# Mutating a minibinder against heat shock protein Hsp15

A phenylalanine in a loop of Hsp15, the target, offers a nonpolar ring right beside a charged lysine. A 63-residue helical minibinder is modelled against this pair, the helix that follows them and a nearby glycine-proline turn.

Target sequence: MSEGETQKLRLDKWLWYARFFKTRTLASTVVSAGHVRVNRQPIKKPGHMIKPGDVITFPQGPHIRVIEILGLSDRRGPAVEAQQLYNDLDPPQPRAREEQFDVARRDKGAGRPTKKERRDTDQLRSAW

Starting binder: MDELERELLAFLRENGVDYDEYFEFYLRNRERIRRFFAGASSPYDAAMNMAVYINYLMDEEEQ

Co-folded model of the target and the binder:
Amino acid sequence: MSEGETQKLRLDKWLWYARFFKTRTLASTVVSAGHVRVNRQPIKKPGHMIKPGDVITFPQGPHIRVIEILGLSDRRGPAVEAQQLYNDLDPPQPRAREEQFDVARRDKGAGRPTKKERRDTDQLRSAW
Amino acid sequence: MDELERELLAFLRENGVDYDEYFEFYLRNRERIRRFFAGASSPYDAAMNMAVYINYLMDEEEQ
């Protein structure tokens, strides 16, 4: 590598290796549906190449995950290995977040769509 | 079973996950999970997002 710092890996593989999805097929489908952003850009190609420093954003139930890639891998290893691949920039706190989401109706942050009235639109890609 | 849950099962089957394990987890946590998706106007998108959330919750429980 000319820079020595950059190897790249497919987005769907990385998501699977980092254990965000139990199967690679699930990761590929979520990406193909346009539910994943890389550096704020919606990406629909599961084979889109990512590298350390990229920021991945995707919805996960009531919250949006914001993940900075720290490293790549050549396999899906155990959880402690997977955790070293990324920095979680906005970790979910399911109990507090679920209660707050119910009560506050997601009125924090970058503004709120009116309770998911918009189909196939911005996947909250402006948030984190 | 309603349209959202039918879509969830179909999504799980098509994506190569153990749909029995995922759907059983969903049933144990139905109210907790459904409340975030019940008003969705796209059952397919809601089902996909539910599957992603179920996956996260199952991983969290593992630790």
């Amino acid at each position: 590598m000319s820079e020595g710092e950059t190897q790249k890996l497919r987005l769907d593989k990385w998501l699977w290796y980092a254990r965000f999805f139990k199967t690679r097929t699930l990761a590929s489908t979520v990406v193909s549906a346009g539910h994943v952003r890389v550096n704020r850009q919606p990406i629909k190609k599961p084979g889109h190449m990512i590298k350390p420093g990229d920021v991945i954003t995707f919805p996960q139930g009531p919250h949006i995950r914001v993940i900075e890639i720290l490293g790549l891998s050549d396999r899906r290893g155990p959880a402690v290995e997977a955790q070293q691949l990324y920095n979680d920039l906005d970790p979910p706190q399911p109990r507090a977040r679920e209660e707050q989401f119910d009560v506050a109706r997601r009125d924090k942050g970058a503004g709120r769509p009116t309770k998911k009235e918009r189909r196939d639109t911005d996947q909250l890609r402006s948030a984190w | 079973m309603d349209e959202l849950e039918r879509e969830l099962l179909a999504f799980l089957r098509e994506n190569g996950v153990d749909y029995d394990e995922y759907f059983e987890f969903y049933l144990r946590n139905r109210e907790r999970i459904r409340r975030f998706f019940a008003g969705a106007s796209s059952p397919y998108d809601a089902a996909m997002n539910m599957a992603v959330y179920i996956n996260y919750l199952m991983d969290e429980e593992e630790q």

All structures and binding effects here are predicted by computer, not measured in a laboratory. Each mutant is built on, and compared with, the best design so far, called the working design.

## Y56F

Binder Y56, in helix 3, rests against target Q60 and P92. Does removing its hydroxyl matter?

Predicted affinity is about the same, so Y56 stays. Phenylalanine keeps both contacts, suggesting that the hydroxyl adds little.

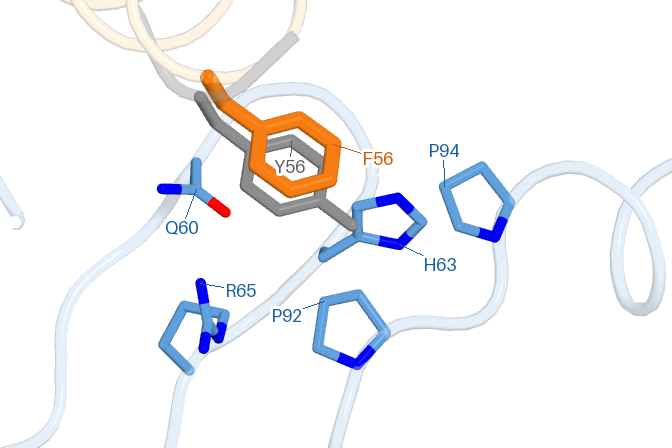
Y56F near target Q60, H63 and P92, with the old side chain gray, the new one orange and target residues blue. The close-ups each come from a single predicted structure, whose polar contacts are dashed; the text goes by what most predictions agree on, which may be fewer bonds.

## F36H

Binder F36, in helix 2, touches target P62 and F101. What does a smaller, more polar ring do?

It leaves predicted affinity similar and is not adopted. Histidine keeps P62 but loses F101, and binder V17 leaves target L26. The lost contacts appear dispensable.

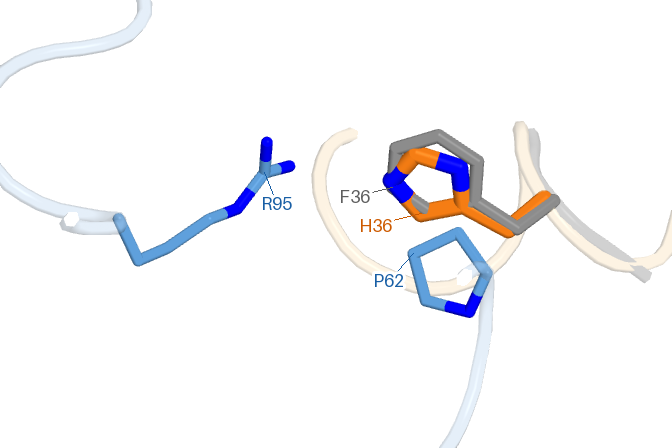
F36H near target P62 and R95, with the old binder overlaid on the new pose.

## S41D

Binder S41 lies in a loop without lasting target contact. Does a negative charge register here?

Predicted affinity hardly moves, and serine remains. Aspartate finds no steady partner either, which probably explains why.

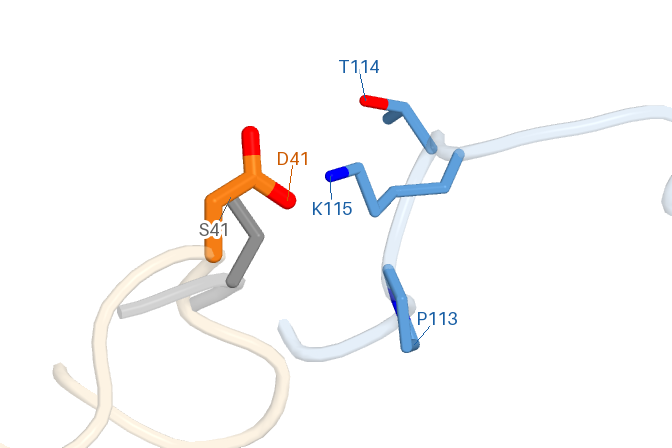
S41D near target P113, T114 and K115, with the old binder overlaid on the new pose.

## N15H

Binder N15, in helix 1, touches target T25, L26 and T29, hydrogen-bonds to T29 and makes a backbone hydrogen bond with T23. How does histidine compare?

Predicted affinity is comparable, so N15 stays. Histidine keeps T25 and the T29 bond but loses T23 and L26, while binder V17 and F37 leave target L26 and G61, respectively. Bonding to the T29 hydroxyl may be enough here.

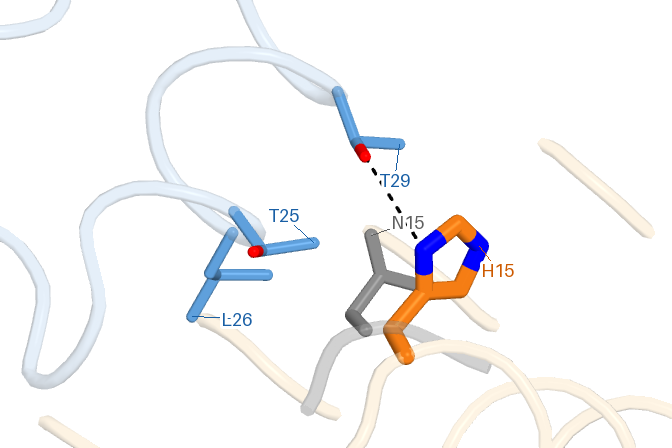
N15H beside target T25, L26 and T29.

## A40M

Binder A40, a loop residue, has no regular target partner. What happens with a longer side chain?

Little changes in predicted affinity, and alanine is retained. Methionine also makes no lasting contact, so its reach seems to go unused.

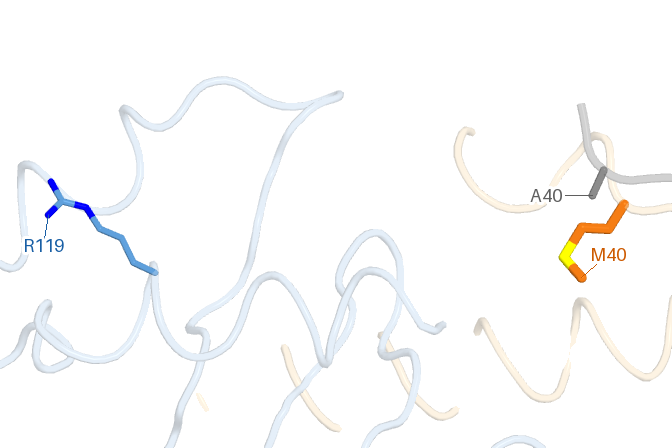
A40M with target R119.

## F36R

Binder F36 lies against target P62 and F101. What follows if arginine replaces it?

Predicted affinity is lower, and the mutation is dropped. The mutant cannot be placed reliably, so its contacts are unknown. A full charge may suit these nonpolar neighbours less well than a largely neutral ring.

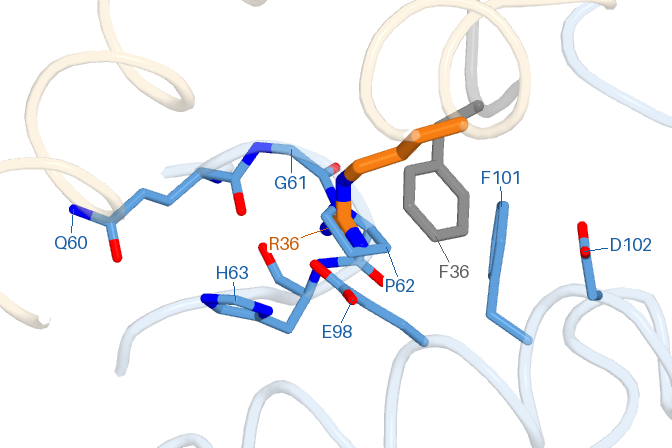
F36R overlaid on the earlier pose, near target P62, E98, F101 and D102.

## Y56S

Binder Y56 covers target Q60 and P92. How does the design fare with serine, which has no ring?

Predicted affinity stays roughly level, and the working design stands. Serine touches only Q60, so the P92 contact seems to contribute little at this stage.

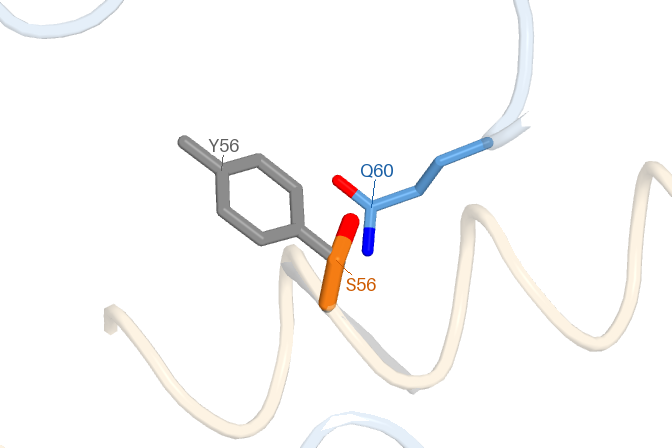
Y56S beside target Q60, with the old binder overlaid on the new pose.

## E21F

Binder E21, in helix 2, forms a salt bridge with target K22. What comes of trading its charge for a ring?

No clear change in predicted affinity results, and glutamate stays. The new ring has no steady contact, and binder V17 leaves target L26. The bridge may be worth little, as is common where water competes for charges.

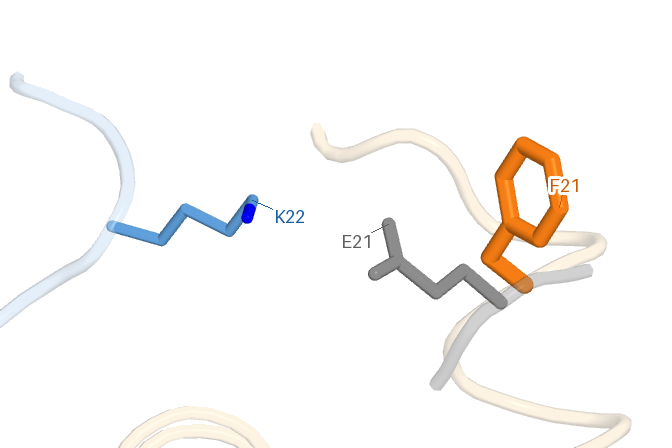
E21F with target K22.

## M58I

Binder M58, in helix 3, makes no sustained target contact. Does branched isoleucine make a difference?

Predicted affinity is higher, and M58I enters the working design. Isoleucine has no steady contact either, and binder V17 loses target L26, so the contacts do not explain the gain.

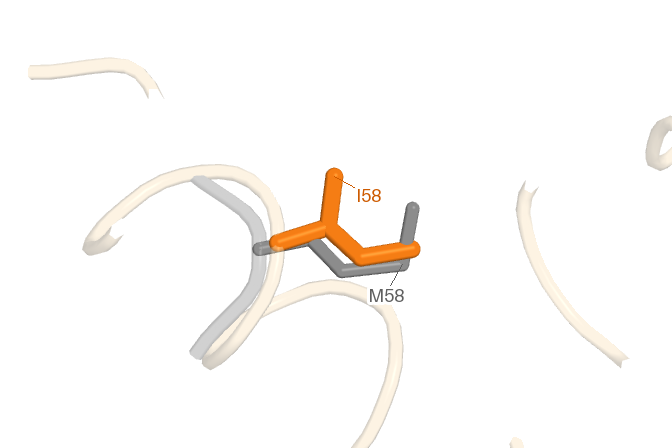
M58I, with no target residue close enough to draw.

## E14L

Binder E14, in helix 1, only grazes target T25. What does a nonpolar replacement do?

Predicted affinity is essentially unchanged, so E14 remains. Leucine also just brushes T25, probably burying too little surface to matter.

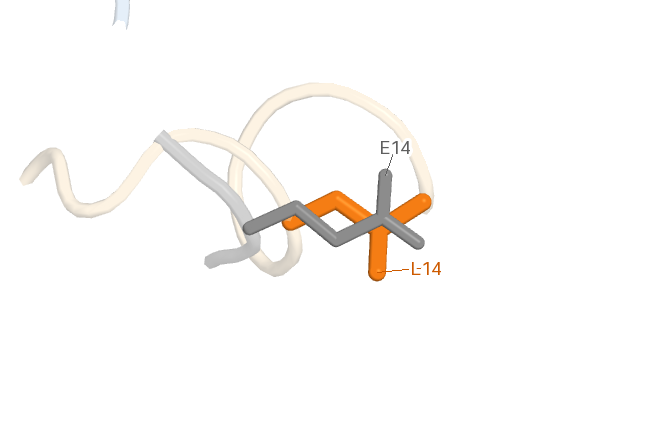
E14L, with no target residue near enough to show.

## D45E

Binder D45, in helix 3, scarcely reaches target H35. What if the same charge sits on a longer side chain?

The mutant has higher predicted affinity and becomes the working design. Glutamate hydrogen-bonds to H35, probably because the extra methylene brings its carboxylate within range.

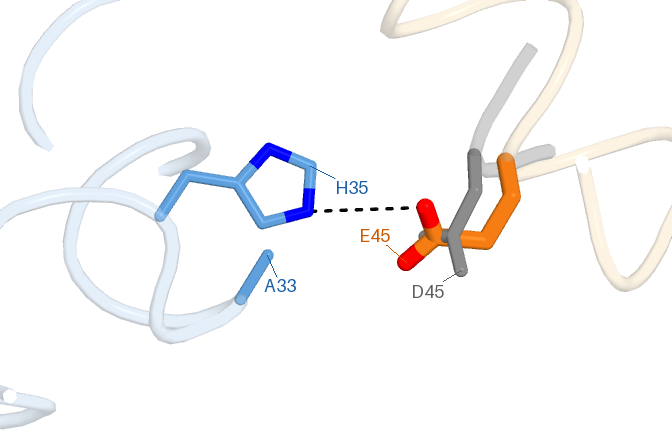
D45E beside target A33 and H35.

## V52L

Binder V52, in helix 3, sits against target F21 and Q60. How does a larger aliphatic residue fare?

Predicted affinity is far lower, so valine stays. Leucine keeps F21 but exchanges Q60 for target V30. The space likely fits compact valine, while leucine projects its bulk elsewhere.

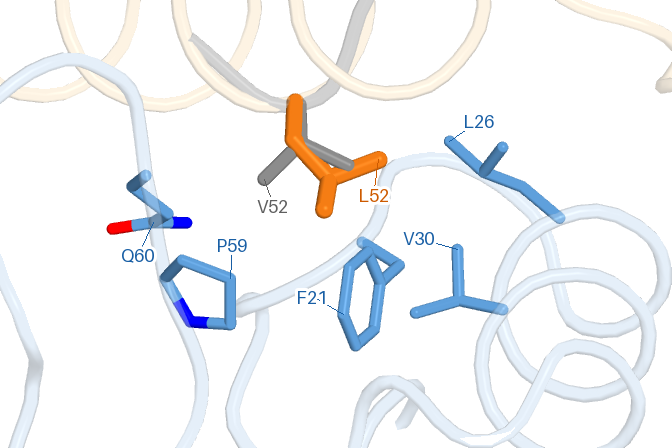
V52L near target F21, V30 and Q60, with the old binder overlaid on the new pose.

## Y22W

Binder Y22, in helix 2, now only skims target K22. What does tryptophan change?

Predicted affinity is higher, and Y22W is carried forward. Tryptophan lies against target K22 and L26, although binder N55 loses its hydrogen bond to the target F20 backbone. The broader ring plausibly covers both the lysine's carbon chain and the leucine.

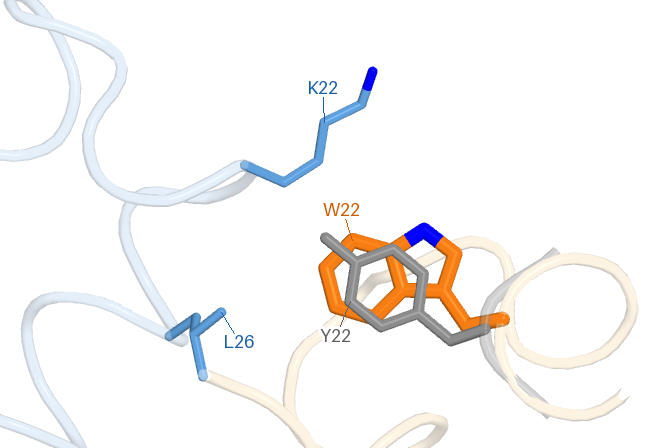
Y22W beside target K22 and L26.

## N55Q

Binder N55, in helix 3, touches target F21 and hydrogen-bonds to the K22 backbone. Does the length of this amide side chain matter?

Glutamine gives far lower predicted affinity and is discarded. It keeps both interactions and also leans on K22, while binder F37 loses target G61. The extra length may nudge the binder, but the contacts do not explain so large a drop.

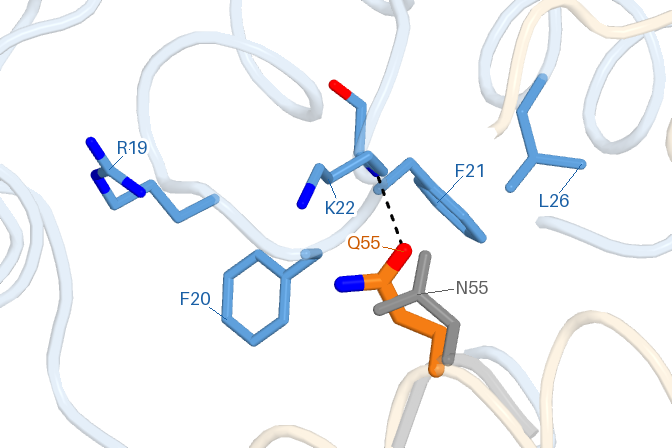
N55Q near target F20, F21 and K22.

## Y56L

Binder Y56 now contacts target H63 as well as Q60 and P92. How does leucine do here?

Predicted affinity is lower, and tyrosine remains. Leucine touches only Q60, while binder N55 regains its bond to the target F20 backbone. Serine was tolerated with only Q60, but in an earlier design. The ring may matter more now, or leucine's branching may fit poorly.

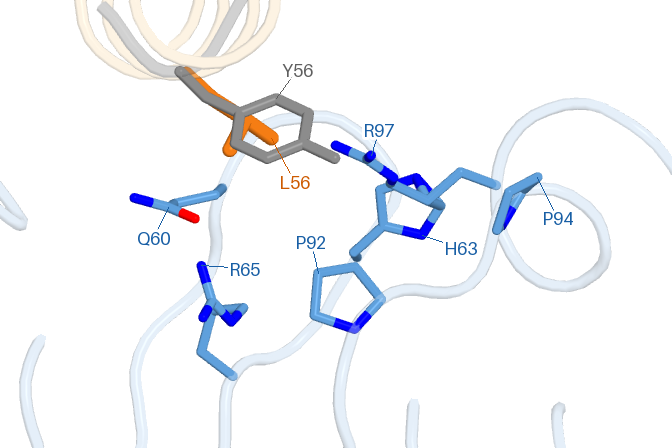
Y56L near target Q60, H63 and P92.

## Y44V

Binder Y44, in helix 3, makes only glancing contact with target T29. What happens when it shrinks to valine?

Predicted affinity is far lower, so Y44 is kept. The mutant's placement is too uncertain to assign contacts. Tyrosine may support the binder's own fold, and valine is generally a weak helix former.

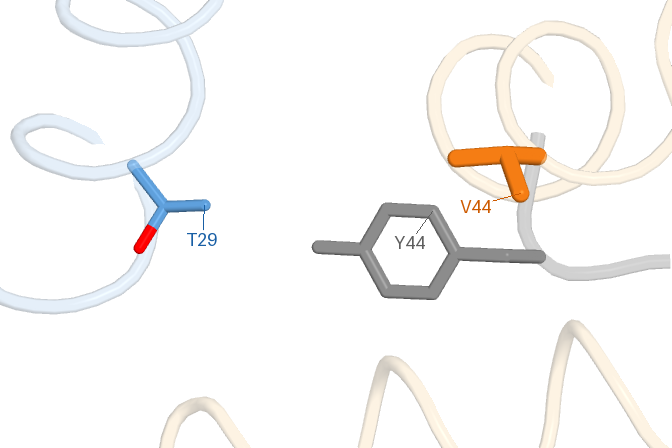
Y44V with target T29.

## F36L

In the working design, binder F36 rests on target P62. What does a nonpolar side chain without a ring do?

Predicted affinity is higher, and F36L is adopted. Leucine leaves P62 and only brushes target F101, but the binder shifts. Its F25 meets target V103, and its R28 touches target D102 and hydrogen-bonds to that residue's backbone. The gain probably comes from this repositioning, which a smaller, still nonpolar residue may allow.

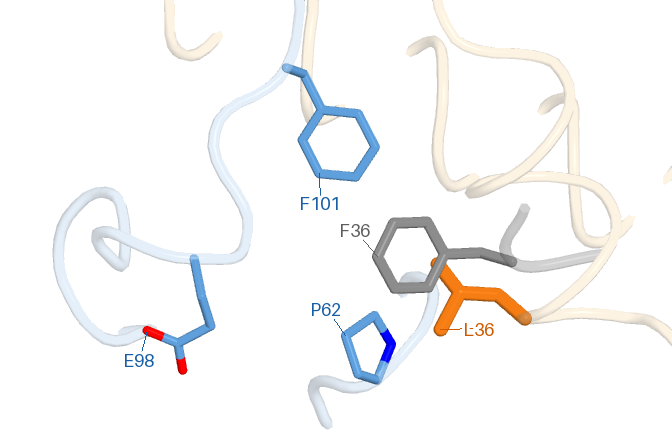
F36L near target P62, E98 and F101.

## M58I, D45E, Y22W and F36L together

The best design carries these four mutations. Its predicted affinity is far higher than the starting binder's, and its interface is modelled with confidence.

Final binder: MDELERELLAFLRENGVDYDEWFEFYLRNRERIRRLFAGASSPYEAAMNMAVYINYLIDEEEQ

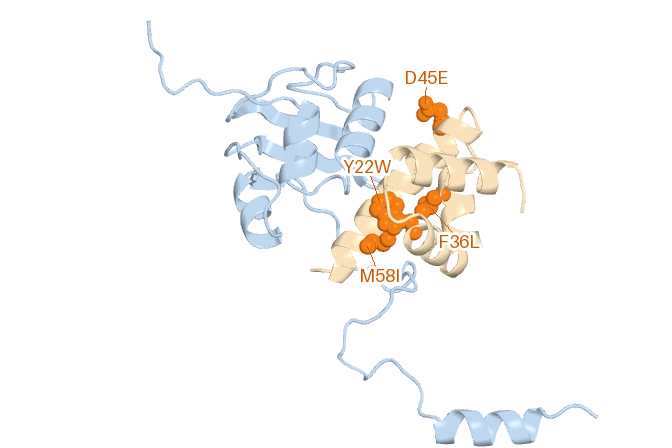
The final complex, with the target pale blue, the binder pale orange and the mutated side chains as orange spheres.

## What Hsp15 wants from a binder

The predictions favor a close fit around target F21, with compact V52 and the short amide of N55 on binder helix 3. They favor more reach on either side: glutamate at binder 45 for target H35, and tryptophan at binder 22 for target K22 and L26.

Binder F11, N15 and M48 cover the target helix spanning T25 to A33, while binder Y53 and Y56 cover target Q60 to H63. With leucine at binder 36, helix 2 lies along target E99 to V103. The predictions also prefer isoleucine at binder 58 and tyrosine at 44, although neither makes much target contact.

The mutations they disfavor are lengthening binder 52 or 55, arginine at 36, valine at 44 and leucine at 56. Even one added methylene can raise or sharply lower predicted affinity, depending on where it sits.